Mutating a minibinder against acetolactate synthase

The target is acetolactate synthase from Vibrionales.

Target sequence: MKKTHTLVIDAHDKPELVERILRVVRHRGFTLRTVDMHHRQDEQNNVQIRLTVESIRSIDTLYHQLDKLWDITQVRLASQQVEALD

Starting binder sequence: PSPDETLDGLIAFLRKNGVENVTERMPGERALSLEFKPNATAEEQLLAMTAAALFVKGKSQEEIEAVLRRLMQ

Co-folded model of the target and the binder:
């Protein structure tokens, strides 16, 4: 069953952050549909990234791999939307 | 150039490179939303996400374009 998930990522804004996130998403077989980026104006120069991804795979695989990245401080599953087959 | 002019240039670039829609949630909030075309490539997604990240950091159009040119090589 193909599902659409929204992950909310809080991270330090490092030069390689975007590439690492995208590499994980694509390597795990998820299709990236949307990205919402918000720069937090705090002392840490942090960014919040909301990803909407689509796959038949369990979101847990993506969640855990992103959570392991050094620059990511938190990953949250915000929503799940079930899509009909076909 | 003003933030609005930088955004207009960014939108035009993104639409040529795998992004179907670009939305600024609110002017001045340092936030940008991208919707990818179904056939967006890994390179297009990297370029678009990098451009968006730089824009929300407050980088100028010229700074963003310089980084993107380097990635495209």
């Amino acid at each position: 069953m193909k599902k659409t998930h929204t992950l909310v990522i809080d991270a330090h804004d490092k030069p390689e952050l975007v590439e690492r996130i995208l590499r994980v998403v694509r390597h795990r077989g998820f299709t990236l549909r949307t990205v919402d980026m918000h720069h937090r104006q705090d002392e840490q120069n942090n960014v919040q990234i909301r990803l909407t991804v689509e796959s038949i795979r369990s979101i847990d695989t993506l969640y855990h791999q992103l959570d392991k990245l050094w620059d990511i401080t938190q990953v949250r599953l915000a929503s799940q939307q079930v899509e009909a087959l076909d | 150039p003003s933030p609005d002019e930088t955004l207009d240039g960014l939108i035009a670039f993104l639409r040529k490179n795998g992004v179907e829609n670009v939305t600024e949630r609110m002017p001045g909030e340092r936030a940008l939303s991208l919707e990818f075309k179904p056939n967006a490539t890994a390179e297009e997604q990297l370029l678009a996400m990098t451009a968006a990240a730089l824009f929300v950091k407050g980088k100028s159009q010229e700074e963003i374009e310089a980084v993107l040119r380097r990635l495209m090589q």

Every structure here, and every rise, fall or lack of change in binding, is computed rather than measured.

1. Binder strand residues Leu32 and Leu34 form backbone hydrogen bonds with target Met37 and Val35, respectively. Do L32E and L34I improve complementarity at the interface? No, predicted binding worsens. Both bonds survive, but binder Ala31 loses contact with target His38. Since the strands still pair, side-chain character probably matters at one or both positions.

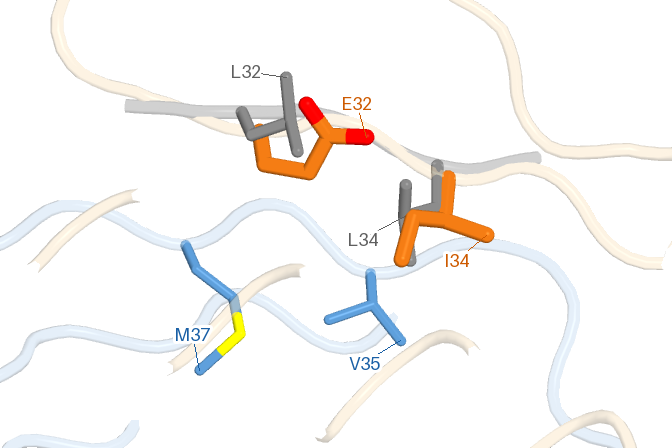
L32E and L34I beside target Val35 and Met37, with old side chains gray, new ones orange and target residues blue. The close-ups each come from a single predicted structure, whose polar contacts are dashed; some don't hold up in repeat predictions, and the text doesn't count them.

2. Binder Glu24 has no stable target contact, while Ala31, on the pairing strand, touches target His38. Are E24M and A31R likely to make the binder stickier? Yes, it is predicted to be stickier, and this mutant becomes the parent sequence. Arg31 retains that contact and forms a salt bridge with target Asp36, which may outweigh repulsion from nearby target Arg50, although Met24 could also contribute.

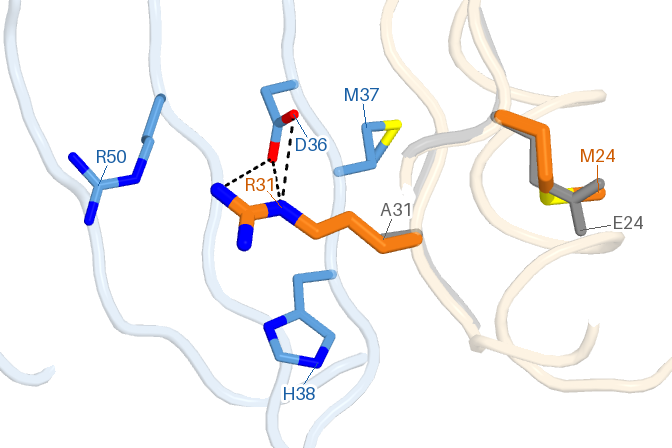
A31R and E24M, with target Asp36, His38 and Arg50.

3. On the binder's second helix, Gln45 touches target Leu32 and Ala53 touches target Met37. Would Q45F and A53W leave binding unaffected? No, predicted binding drops. Phe45 adds contacts with target Leu22 and Val25, and Trp53 with target Asp13, His38, His39 and Val47, but the binder's strand loses packing and a hydrogen bond at target Asp36. The bulky rings may disturb the fit.

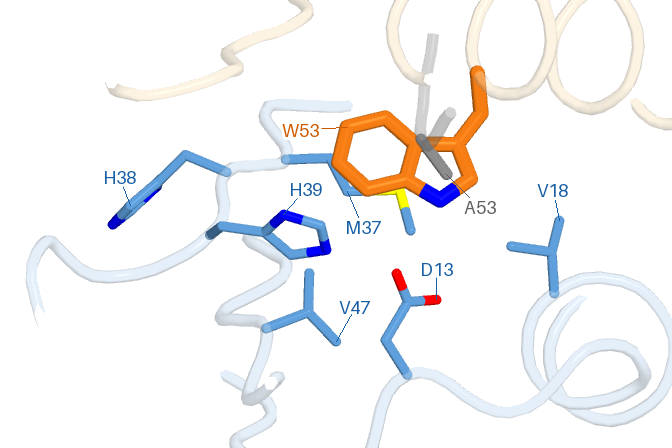
A53W with target Asp13, Met37, His38, His39 and Val47.

4. Neither Thr6, in the binder's first helix, nor its loop residue Gly58 steadily touches the target. Is T6V with G58E a gain, a loss or neutral? A predicted gain, and both mutations join the parent sequence. Neither new residue makes a lasting target contact. Binder Arg30 now rests against target Gln41, but the contacts do not clearly explain the improvement.

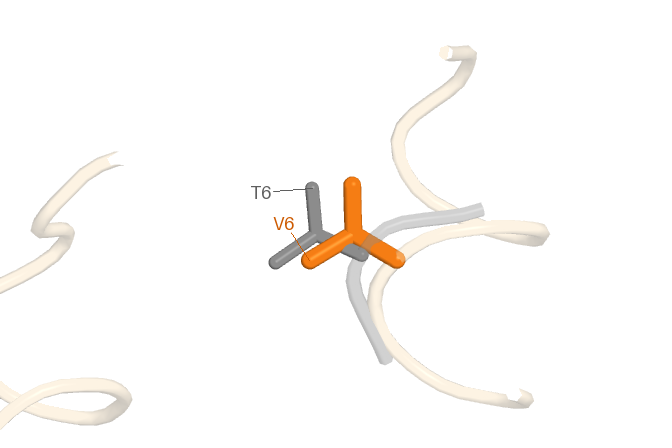
T6V, with no target residue near enough to draw.

5. Binder Leu34 pairs with target Val35, while binder Phe36 bonds to the backbone of target Arg33 and lies against target Leu32, Arg33 and Val35. Do L34A and F36K improve the fit? No, predicted binding worsens sharply. The mutant cannot be placed reliably on the target. Removing both large hydrophobic side chains plausibly undermines the pairing strand.

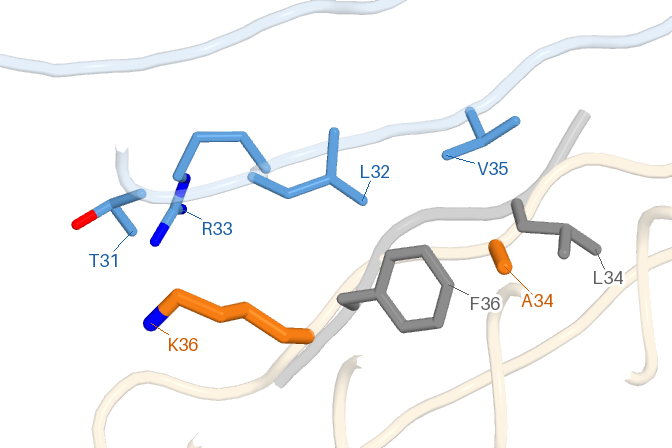
L34A and F36K with target Leu32, Arg33 and Val35.

6. In the binder's second helix, Met49 meets target Val18, Leu22 and Val35, and Ala53 meets target Met37. Should M49F and A53L make the binder stickier? No, computed binding is about the same, so the parent sequence stays. Phe49 additionally reaches target Met37, Ile49 and Leu51, and Leu53 reaches target Val47. This hydrophobic surface seems to accept larger residues, though lost contacts with target Asp36 and Gln41 may cancel any benefit.

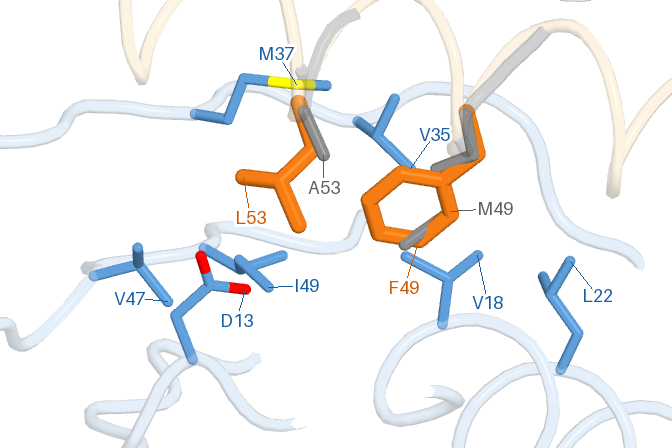
M49F and A53L with target Val18, Leu22, Val35, Met37, Val47 and Ile49.

7. Binder Leu32 pairs with target Met37, and binder Met49 covers target Val18, Leu22 and Val35. Is it true that L32V and M49I leave binding unaffected? Yes, predicted binding is essentially unaffected, and neither is kept. Val32 preserves the backbone bond and Ile49 covers the same patch, suggesting that both sites tolerate other hydrophobic shapes.

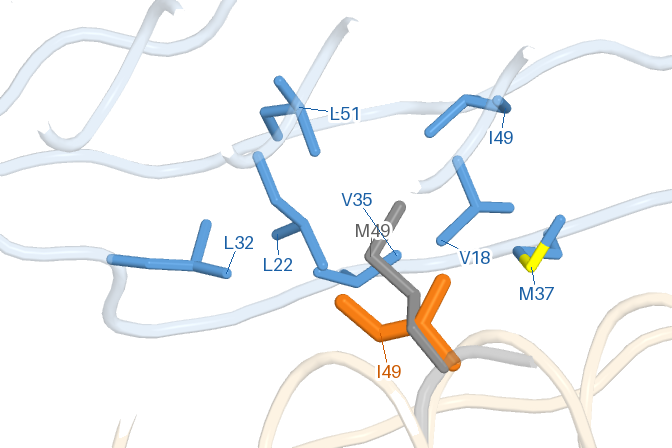
M49I with target Val18, Leu22 and Val35.

8. Binder Phe36 lies against target Leu32, Arg33 and Val35, and binder Leu46 meets Glu19 and Leu22 on the target's helix. Does F36A with L46M count as gain, loss or neutral? Neutral in the prediction, so the parent sequence stands. Ala36 loses the ring's packing but retains the backbone bond to target Arg33, while Met46 keeps leucine's partners. The ring appears dispensable here, perhaps helped by new packing from binder Leu34 and Met49.

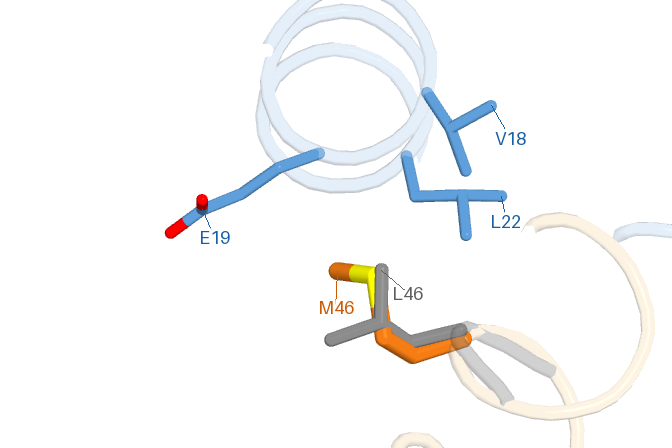
L46M with target Val18, Glu19 and Leu22.

9. In the parent sequence, Leu32 and Leu34 still bond to the backbone of target Met37 and Val35. Do L32K and L34I improve complementarity? No, modelled binding worsens. The bonds persist and Ile34 packs against target Val35, but binder Arg31 loses its packing against target Asp36. As in the first mutant, the cost could come from a charge at position 32, the branched isoleucine, or both.

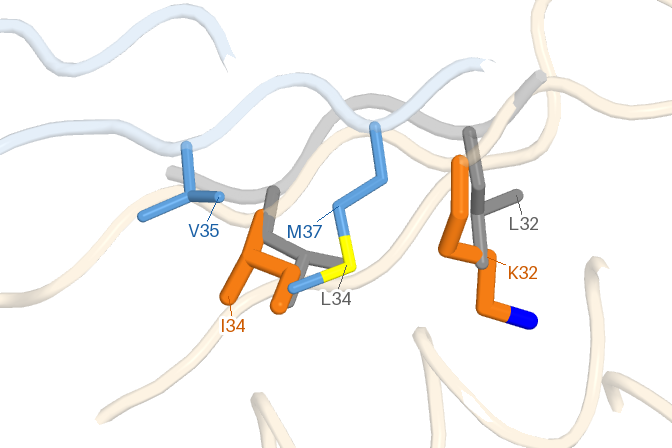
L32K and L34I with target Val35 and Met37.

10. The binder's strand residue Glu35 touches target Thr34, and its helix residue Val56 touches target His39. Are E35L and V56S likely to add stickiness? No, predicted binding hardly changes, and neither is carried forward. Leu35 only grazes target Arg33 and Thr34, as Ser56 does target His39, so the original contacts probably contribute little.

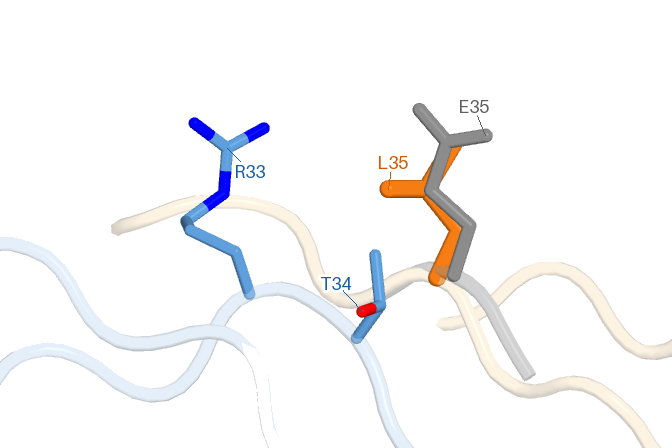
E35L with target Arg33 and Thr34.

11. Binder loop residue Glu29 brushes target His38, while binder Leu46 rests against target Glu19 and Leu22. Would binding be unaffected by E29A and L46A? No, it is predicted to drop steeply. Ala29 has no lasting contact, and Ala46 scarcely reaches target Val18 and Leu22. A gap between the helices is a likely cause, though the two mutations are not tested separately.

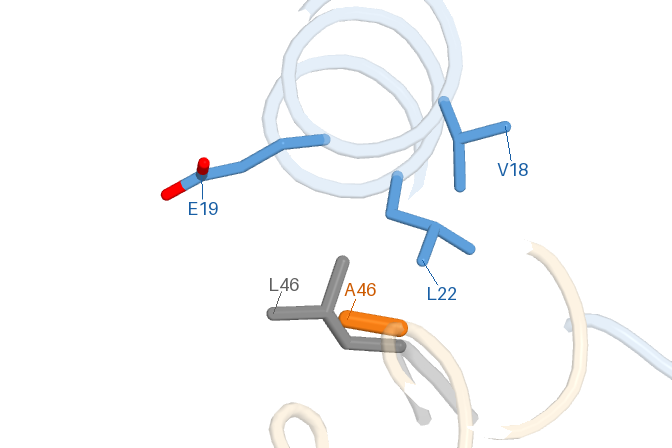
L46A with target Val18, Glu19 and Leu22.

12. Binder Asp4, in the first helix, and Glu20, in a loop, lack stable target contacts. Which describes D4E with E20I: gain, loss or neutral? A computed gain, making this mutant the parent sequence. The new residues also lack such contacts, but binder Arg30 adds a hydrogen bond to the backbone of target His39, and binder Val56 meets target Met37. The effect is presumably indirect.

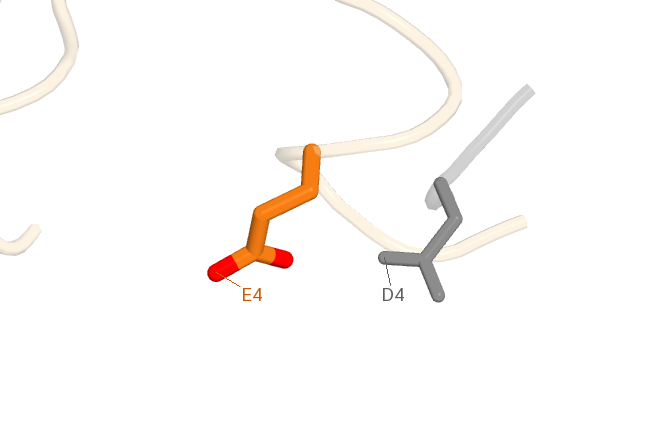
D4E, with no target residue near enough to draw.

13. Binder Leu34 pairs with and packs against target Val35, while binder Gln45 touches target Leu22 and Leu32 and hydrogen-bonds to target Arg26. Do L34F and Q45K make the surfaces more complementary? No, predicted binding weakens. Phe34 keeps leucine's contacts, but Lys45 retains only target Leu22, and binder Arg30 loses its hold on target His39 and Gln41. Lysine cannot accept arginine's hydrogen bond and may be repelled, though the larger ring could also interfere.

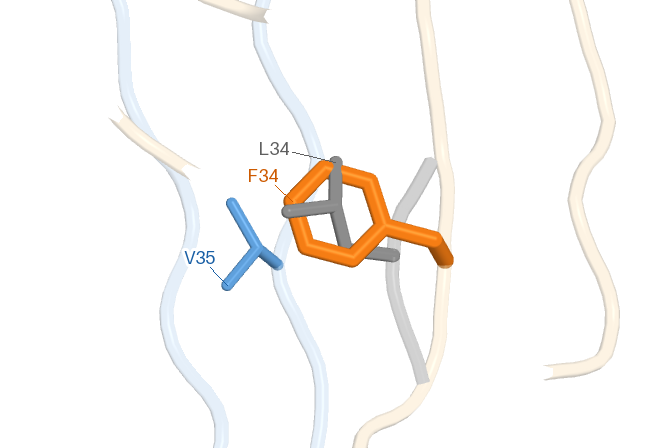
L34F beside target Val35.

14. Binder Leu34 and Glu35 lie against target Val35 and Thr34, respectively. Will L34R and E35K make the binder stickier? No, it is expected to be far less sticky. No dependable bound arrangement emerges. Arg34 would put a charge against hydrophobic target Val35, and Lys35 might repel target Arg33, so either could disrupt the pairing.

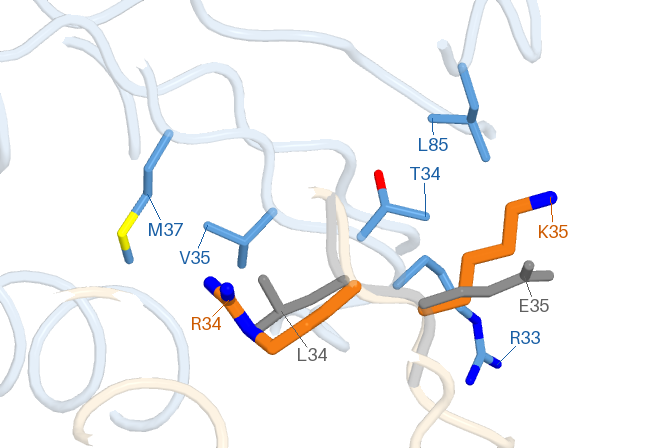
L34R and E35K with target Arg33, Thr34 and Val35.

15. Binder Glu35 touches target Thr34, and Thr50, on the binder's second helix, just reaches target Val18. Is it true that E35L and T50I make no difference? No, computed binding drops. Leu35 shifts onto target Arg33, while Ile50 still only skims Val18. Because E35L is tolerated alongside V56S, T50I is the likelier cause, but the contacts do not show why.

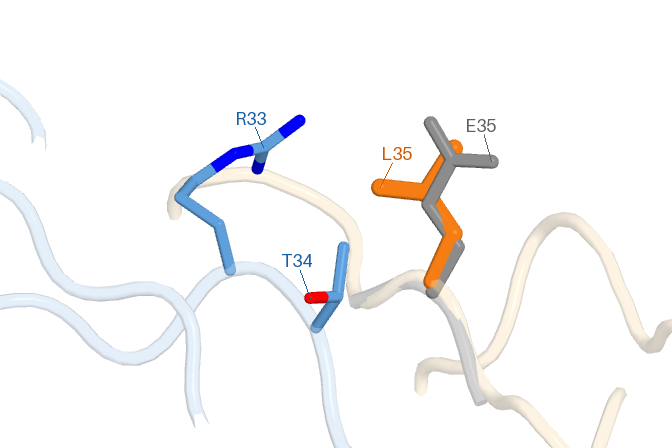
E35L beside target Arg33 and Thr34.

16. Binder Leu46 meets target Glu19 and Leu22, while binder Lys57 touches target His39 and forms a salt bridge with target Asp13. Is L46Y with K57S a gain, a loss or neutral? A large predicted loss. Tyr46 keeps only Glu19, Ser57 keeps only His39, and binder Arg30 loses its bonds to target His39. The missing hydrophobic contact and salt bridge may both contribute.

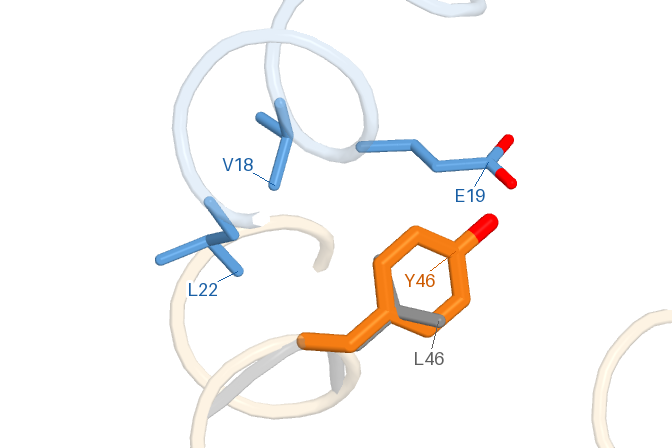
L46Y with target Val18, Glu19 and Leu22.

17. Binder Leu46 sits against target Glu19 and Leu22, and binder Val56 against target Met37 and His39. Do L46A and V56I improve complementarity? No, predicted binding is much worse. Ile56 adds a contact with target His38, but Ala46 hardly reaches Leu22. Two steep losses now share L46A, which points to the shortened side chain without isolating it.

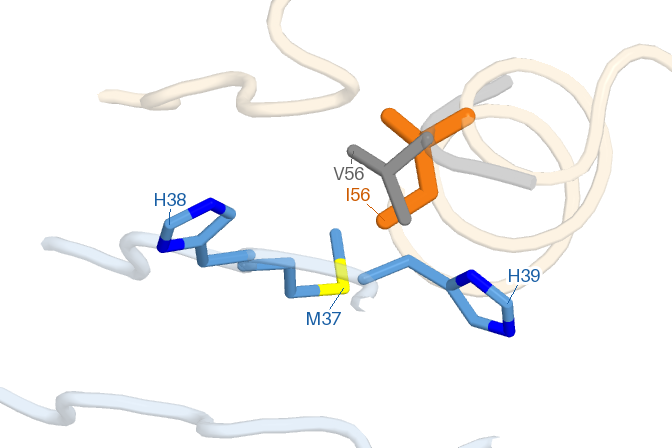
V56I with target Met37, His38 and His39.

The best design is mutant 12, which carries D4E, T6V, E20I, E24M, A31R and G58E and is predicted to bind far better than the starting binder.

Final binder sequence: PSPEEVLDGLIAFLRKNGVINVTMRMPGERRLSLEFKPNATAEEQLLAMTAAALFVKEKSQEEIEAVLRRLMQ

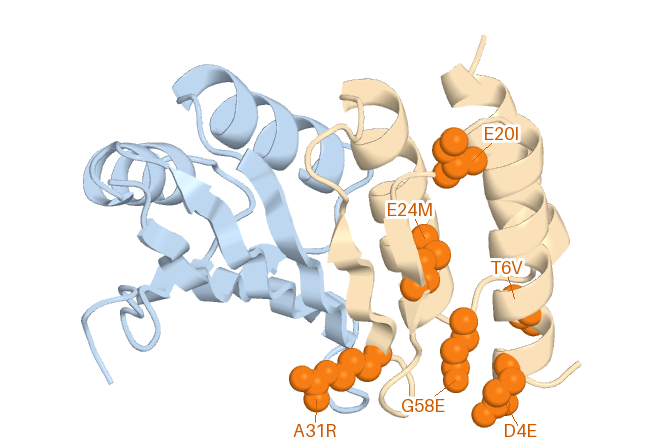
The final complex, with the target pale blue, the binder pale orange and side chains that differ from the start as orange spheres.

The predictions favor a binder whose strand pairs with target Arg33, Val35 and Met37, with binder Arg30 extending the pairing to target His39. On that strand they favor arginine at 31, facing target Asp36, a hydrophobic residue such as leucine or valine at 32, and leucine at 34. Every mutant replacing Leu34 fares worse, though each carries a second mutation.

On the binder's second helix, they favor leucine or methionine at 46 against target Glu19 and Leu22, and methionine, isoleucine or phenylalanine at 49 over target Val18, Leu22 and Val35. Polar contacts flank this patch, joining binder Gln45 to target Arg26 and binder Lys57 to target Asp13.

As far as paired mutations can show, the predictions disfavor charges at binder positions 32 and 34, alanine or tyrosine at 46, and bulky rings at 45 and 53 together. Extra contacts alone do not ensure better predicted binding, while mutations outside the interface can improve it.